Client: The target is a cytidyltransferase-like domain-containing protein from the Patescibacteria group, a family whose members typically transfer nucleotide groups; the sequence here may be one domain of it.
Target sequence: MRFTTEKIKTPDELARIVRALQAEGLTIVHCHGVFDLVHLGHVNYFEEAKKRGDFVYVGVIADAYVRKGPGRPWFSEIQRLTWVAALESVDYVVLNEEEGPWSLMRTIRPNLYTKGEDHLPMLADPSHGIHEDIRVMESIGGRVIFTPSLLIHSSDLFRSLGLERDR
The binder is a 79-residue minibinder that starts as follows.
Starting binder sequence: DREFERILDELERVAERLPSKDLQRAYLALVALLRQDPSSVKSLEALREAVKQLKMDARALREFERDRDRDRDRDRDRD

Modelled complex:
């Protein structure tokens, strides 16, 4: 428990940590989301991010900025921070208290920002926030990358082979 | 509340048997937090959905491991 809370940082604390790690030549990856109910897809997302860099931090969207509809989020921002911080692939967590990840990006200045490959179709919508993600990351000398989803591919392969598990 | 405690006990039992250590750590951390502050639970529905999702993840992991084992056995037989 104490180690989990030691992963929770303010944006300024994390910026100092990231700067020190980058001075050693290490690559820092920013993952982002609500994470209202952590599942295997989220674990895969963080594991894929960890393959791309040396340290992963996760921006968790604060309660005030969650747009998931009535009764959501089911879990408070503190619960969601604690939950994500318990994962082995996650080195730090930080609360995102603004609309979009862009203030965190400018403050912390990660090398990479990760999105799941399921977000690629959003590039076709010029009004989508993913374009601001790309612009902000490029402005700080970093870039946005897209990571594959292992669980989706496994389920599709399993069904295509006719091996049903829901009997 | 007795229903609250029963759901937490079930969530803990499912989490302890997960093949994924990361998911196990995450859900056990959530259980610990909720036991320390039960008033932080917004609804019993959230807890029931957590148990349901965790059981689905456990099934997917077991199916993935079984398929990998079968593929490995098939390759060994070819050699």
What does the site look like?

Consultant: It is mostly greasy, with polar edges. The target offers L37, V38, H39, L40 and V43 on one side, F75, Q79, T82 and W83 on another, and L157 and L161 nearby. E88 adds negative charge at the rim. The binder covers this with helix 2, helix 3 and the loop between them. Every structure and every binding effect we discuss is computed, not measured, so whether any of these designs really binds is unknown.

Client: The first mutant carries four substitutions: D to V at position 22, R to K at 25, Q to G at 53 and D to E at 57. In the parent, D22 hydrogen-bonds to the backbone of the target's E88 but sits near the like charges of E47 and E88. R25 forms a salt bridge with E88, Q53 touches L37 and H39, and D57 bonds to the backbone of L40. What is the predicted effect on binding?

Consultant: Decline, and a large one. The model finds no trustworthy placement for this mutant, so its new contacts can't be read. Glycine strips away the side chain at 53 and tends to loosen a helix, which may contribute, but the four substitutions can't be separated. The parent stays.

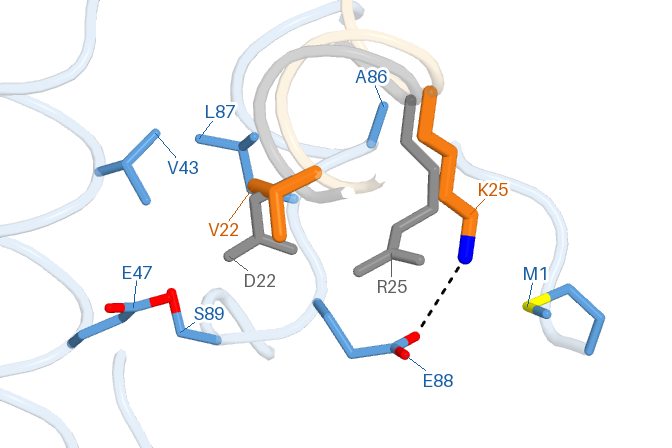
Two of the substitutions, D to V at position 22 and R to K at position 25, near the target's E47, A86, L87 and E88; the old side chains are gray, the new ones orange and the target blue. In every panel, a dashed line is a polar contact in that particular model; the description keeps to bonds found in a majority of the models.

Client: Next is a single substitution in helix 2, Q to A at position 24. Q24 has no lasting contact with the target. Does the change hurt predicted binding?

Consultant: No, it is predicted to help. A24 doesn't touch the target either. Nearby, the binder's R25 now rests against the target's A86, while L23 lets go of L40. Those small shifts don't clearly explain the gain; alanine's preference for helices is one possible reason. This mutant becomes the parent.

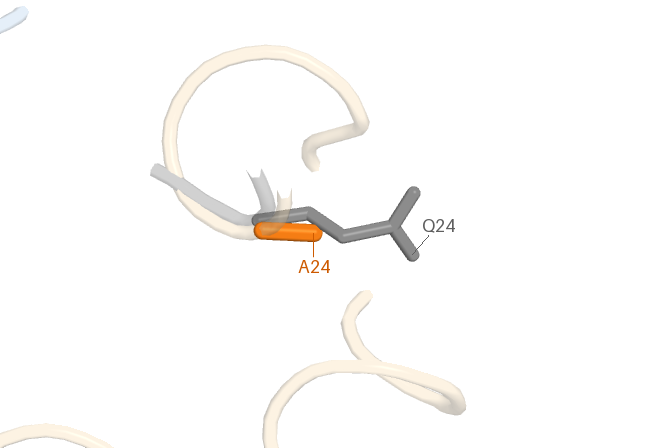
Q to A at position 24, with no target residue close enough to be drawn.

Client: Now A to E at position 26, M to L at 56, A to E at 60 and F to Y at 64. A26 in helix 2 lies against the target's L87, and its backbone bonds to W83. In helix 3, A60 only grazes L40 and F158, while M56 and F64 make no lasting contact. Any predicted benefit?

Consultant: None; the mutant is a serious liability in the predictions. No reliable placement emerges, so there are no new contacts to interpret. Adding negative charge beside greasy residues such as L87 and L40 is a likely problem, though nothing here isolates one substitution. The parent stays.

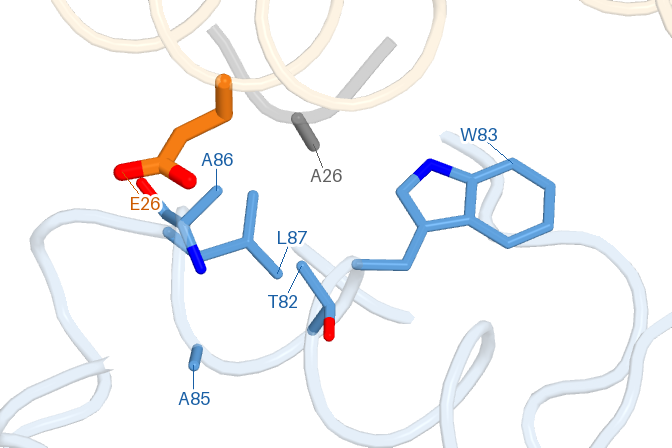
A to E at position 26, laid onto the earlier design's pose, near the target's W83, A86 and L87.

Client: The next mutant has E to K at position 16 in helix 1, plus K to P at 21 and L to H at 33 in helix 2. Only L33 touches the target, lying against Q79 and T82. A verdict on the predicted effect?

Consultant: Decline. H33 merely brushes Q79 and loses T82, and K16 and P21 touch nothing on the target. Elsewhere the binder's K42 gains W74, but R25 drops A86. Swapping a greasy side chain for a more polar one at 33 probably costs something, although the proline could also disturb its helix. The parent is unchanged.

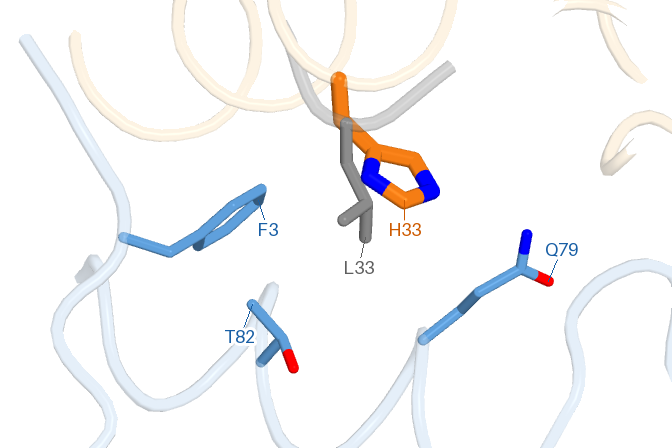
L to H at position 33, near the target's Q79 and T82.

Client: Then M to K at position 56 alone, in helix 3, where M56 has no steady partner on the target. Does that hurt?

Consultant: No, predicted binding is essentially unchanged. K56 finds no lasting partner either, so the swap probably matters little because the position isn't part of the contact surface. The parent is kept.

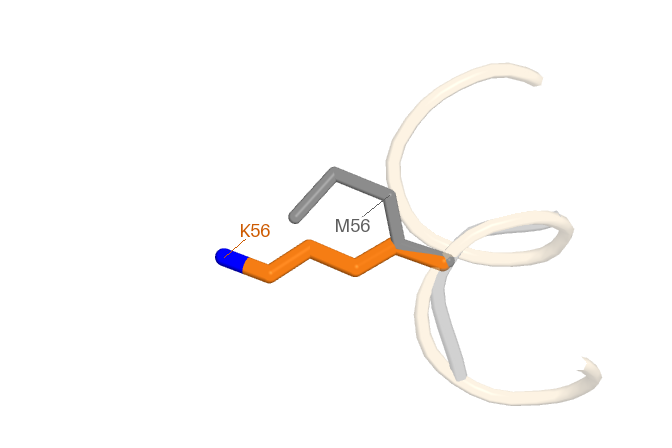
M to K at position 56, with the old binder laid onto the new pose and no target residue close enough to be drawn.

Client: Next come L to M at position 23, E to I at 45, Q to M at 53 and F to I at 64. L23 touches the target's H39 and V43, and Q53 touches L37 and H39. E45 and F64 touch nothing steadily. Any predicted benefit from this set?

Consultant: None; it is predicted to weaken binding. Yet the contacts grow: M23 adds L40, M53 adds L161, I64 meets I152, and the binder's unchanged M56 reaches L157. The binder also settles differently on the target. The added greasy contacts don't explain the loss, and the set can't be untangled. The parent stays.

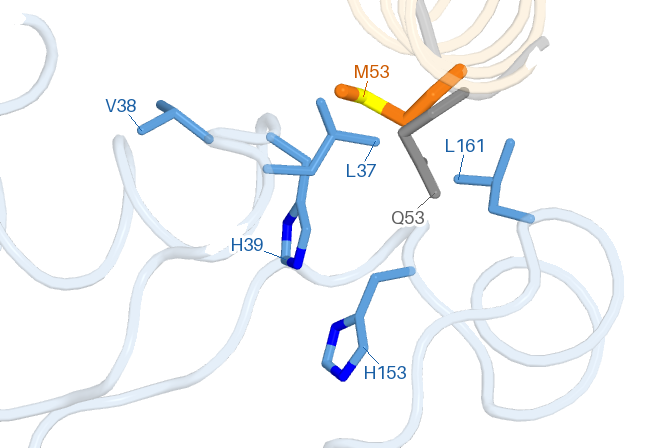
Q to M at position 53, near the target's L37, H39 and L161.

Client: The next mutant changes helix 2 three times: A to S at position 26, Y to T at 27 and L to H at 30. A26 lies on the target's L87 with a backbone bond to W83. Y27 bonds to the backbone of V38 and touches V38 and W83. L30 sits against F75 and W83. What is predicted?

Consultant: Decline, and a large one. The side chain of S26 bonds to the backbone of W83 and touches A86 and L87. T27 keeps W83 but loses V38. H30 gains a hydrogen bond to Q79 but gives up F75, and the whole pose moves. Polar histidine is probably a poor match for the aromatic surroundings at 30, though its share of the loss is unknown. The parent remains.

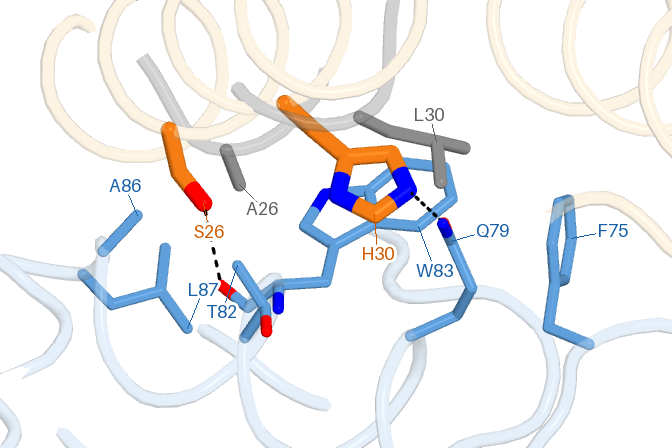
A to S at position 26 and L to H at position 30, near the target's F75, Q79, W83 and L87.

Client: Now D to S at position 22, L to Y at 23 and A to I at 60. D22 bonds to the backbone of the target's E88 and touches L87, but lies near the like charge of E47. L23 touches H39 and V43; A60 only grazes L40 and F158. Does this hurt predicted binding?

Consultant: No, it is predicted to help. S22 keeps the bond to E88's backbone without the negative charge. Y23 covers H39, L40 and V43 and bonds to the backbone of L40, while I60 now rests on L40 and L157. The binder's D57 loses H39. Better greasy coverage with less charge repulsion is a plausible reason, but the credit is shared. This mutant is the new parent.

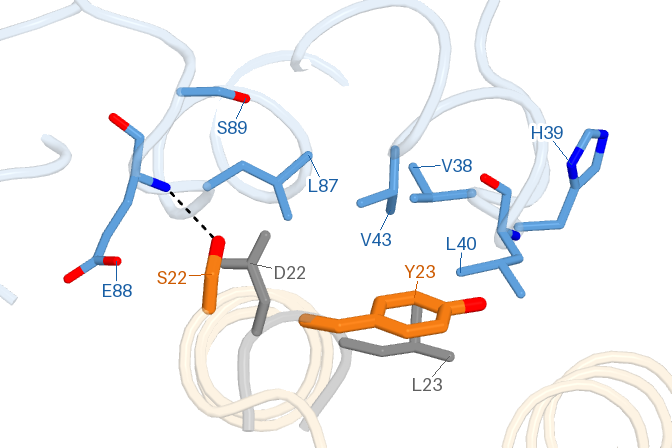
D to S at position 22 and L to Y at position 23, near the target's H39, L40, V43 and E88.

Client: Next, a single substitution in helix 3: E to Q at position 49. E49 leans on the target's W74. Any predicted benefit?

Consultant: No benefit, no harm, as far as the predictions show. Q49 still leans on W74, and the binder's Y23 picks up a bond to the backbone of V38. The charge at 49 probably matters little, since the same contact survives without it. The parent is kept.

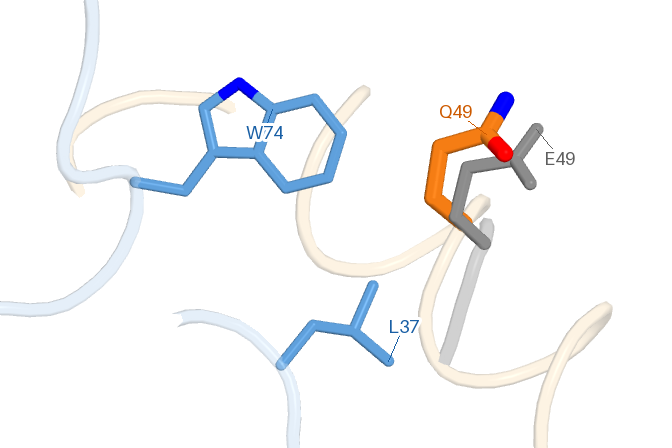
E to Q at position 49, near the target's L37 and W74.

Client: Then K to Q at position 42 in the loop, with L to F at 47, R to I at 59 and E to A at 63 in helix 3. K42 bonds to the backbone of the target's P73, L47 touches F75, E63 touches L161, and R59 touches nothing. One word?

Consultant: Decline, by prediction. Q42 only skims P73 and W74, without the bond. F47 keeps F75, I59 finds L163, and A63 touches L157 and L161. Elsewhere the binder's R25 bonds to the backbone of A86 and I60 reaches F158, but Q53 loses L37. The lost K42 bond is a likely contributor, not a proven one. The parent stays.

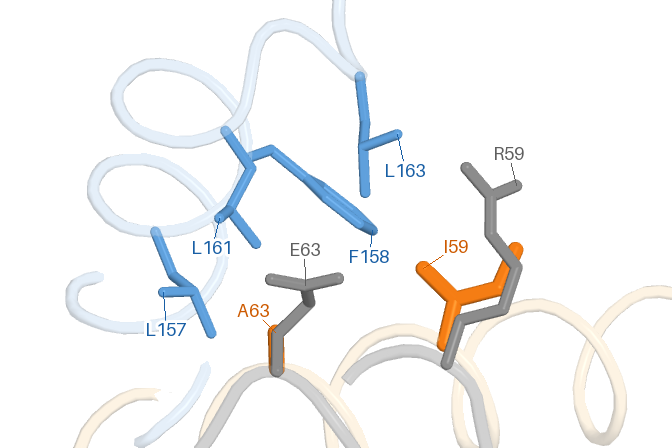
R to I at position 59 and E to A at position 63, near the target's L157, L161 and L163.

Client: Now L to E at position 33, on its own. L33 lies against the target's Q79 and T82. Does it hurt?

Consultant: Yes, it is predicted to weaken binding. E33 just grazes Q79 and loses T82, and the binder's Q53 lets go of L37. A charged side chain probably can't replace the greasy contact here, and no other substitution shares the blame. The parent is unchanged.

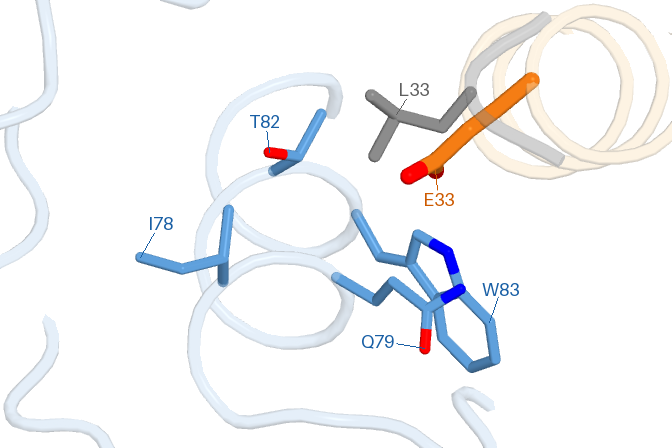
L to E at position 33, near the target's Q79 and T82.

Client: Next are Y to T at position 27, L to F at 30, L to F at 33 and M to K at 56. Y27 bonds to the backbone of the target's V38 and touches W83. L30 sits on F75 and W83, L33 on Q79 and T82, and M56 on nothing. Any predicted benefit?

Consultant: Yes, a predicted benefit. F30 covers Q79 as well as F75 and W83, and F33 keeps Q79 and T82. T27 barely meets W83, and K56 stays clear of the target. Among the binder's other residues, A26 gains A86, L34 gains Q79, and S40 makes a backbone bond to Q79, while Y23 loses its bond to L40. The larger aromatic side chains probably suit this surface, though the four changes came together. This mutant becomes the parent.

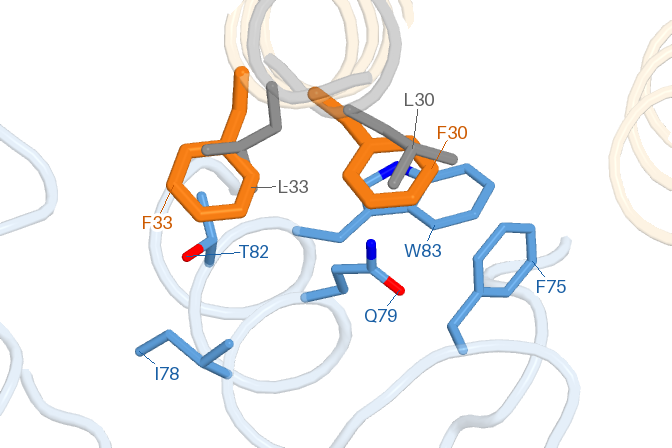
L to F at positions 30 and 33, near the target's F75, Q79, T82 and W83.

Client: Then Y to L at position 23, A to M at 26 and I to M at 60. Y23 covers the target's H39, L40 and V43; A26 touches A86 and L87; I60 touches L40, L157 and L161. The effect?

Consultant: Decline, and a large one in the predictions. The model can't place this mutant reliably, so its contacts stay unknown. Methionine is much bulkier than alanine and may crowd position 26, but the three substitutions aren't separated. The parent stays.

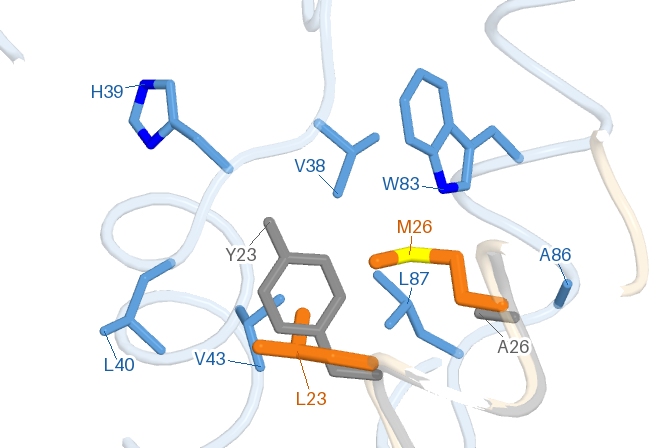
Y to L at position 23 and A to M at position 26, laid onto the earlier design's pose, near the target's H39, L40, A86 and L87.

Client: Now F to H at position 30, F to M at 33 and K to M at 56. F30 touches the target's F75, Q79 and W83, F33 touches Q79 and T82, and K56 touches nothing. Does this hurt predicted binding?

Consultant: Yes, badly. Oddly, H30 keeps all three partners and adds a bond to Q79, M33 keeps both of its own, and M56 stays free. But the pose shifts: the binder's S40 trades its backbone bond to Q79 for simple contact, A46 loses F75, and L34 and V41 gain it. These contacts don't explain so large a drop. Histidine's polarity at 30 may be part of it. The parent is kept.

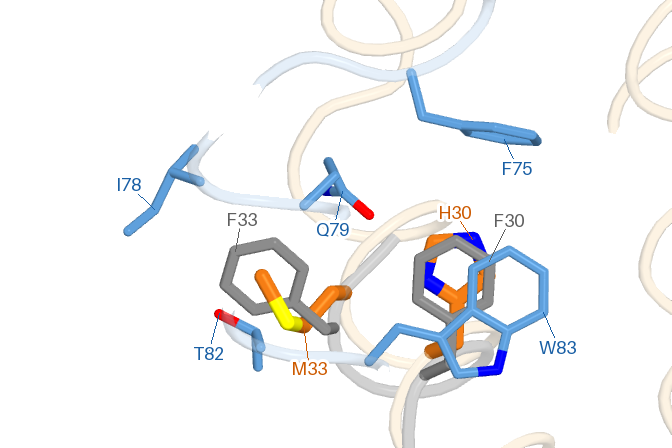
F to H at position 30 and F to M at position 33, near the target's F75, Q79, T82 and W83.

Client: Last, F to V at position 4 in helix 1, A to S at 26 and F to L at 64. A26 touches the target's A86 and L87; F4 and F64 have no steady contact. Any predicted benefit?

Consultant: No benefit, no harm: predicted binding is about the same. S26 keeps A86 and L87 and adds a side-chain bond to the backbone of W83. V4 touches nothing, and L64 only brushes L150, I152 and L157. Serine is small enough to sit where alanine did, which may be why little changes. The parent stands.

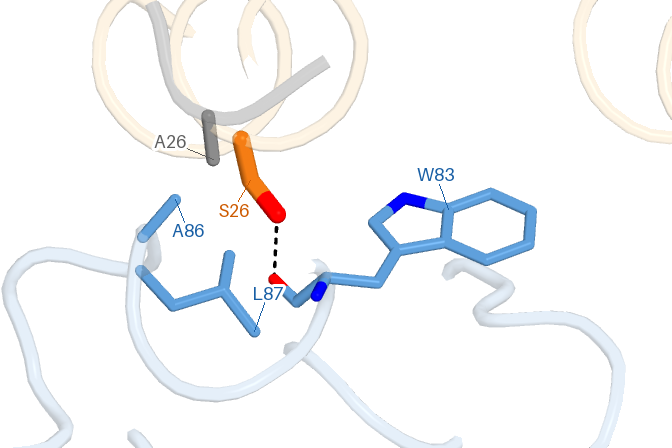
A to S at position 26, near the target's W83, A86 and L87.

Client: So which design ends up best?

Consultant: The mutant with T27, F30, F33 and K56, which also carries the earlier S22, Y23, A24 and I60. It is predicted to bind far better than the starting design, and its modelled interface is confident.
Final binder sequence: DREFERILDELERVAERLPSKSYARATLAFVAFLRQDPSSVKSLEALREAVKQLKKDARILREFERDRDRDRDRDRDRD

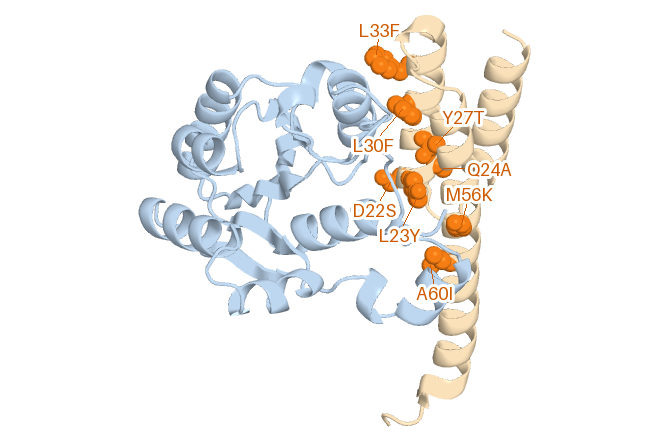
The whole final complex, with the target pale blue, the binder pale orange and the side chains that differ from the start shown as orange spheres.

Client: What does this target want from a binder?

Consultant: The predictions favor a greasy helix 2 face. Positions 30 and 33 meet the target's F75, Q79, T82 and W83, and phenylalanine at both belongs to the best design. Glutamate at 33 is predicted to hurt on its own; histidine at 30 appears only in sets that fare far worse. Position 23 suits a tyrosine over H39, L40 and V43, and 60 an isoleucine near L40, L157 and L161, though each arrived with other changes.

Position 26 seems to want something small: serine is tolerated in one set, while glutamate and methionine appear only in poor ones. At 22, serine keeps the bond to E88's backbone without adding negative charge near E47 and E88.

Keep K42, which bonds to P73's backbone, and D57, which bonds to L40's, as both persist in the best design. Q53 is also worth keeping against L37 and H39, since the sets that replace it fare worse. Positions 49 and 56 look forgiving: single substitutions there change little.

Avoid charge at 33, and be wary of polar groups at 30 and bulk at 26. Finally, don't simply count contacts: some mutants gain them and are still predicted to bind worse.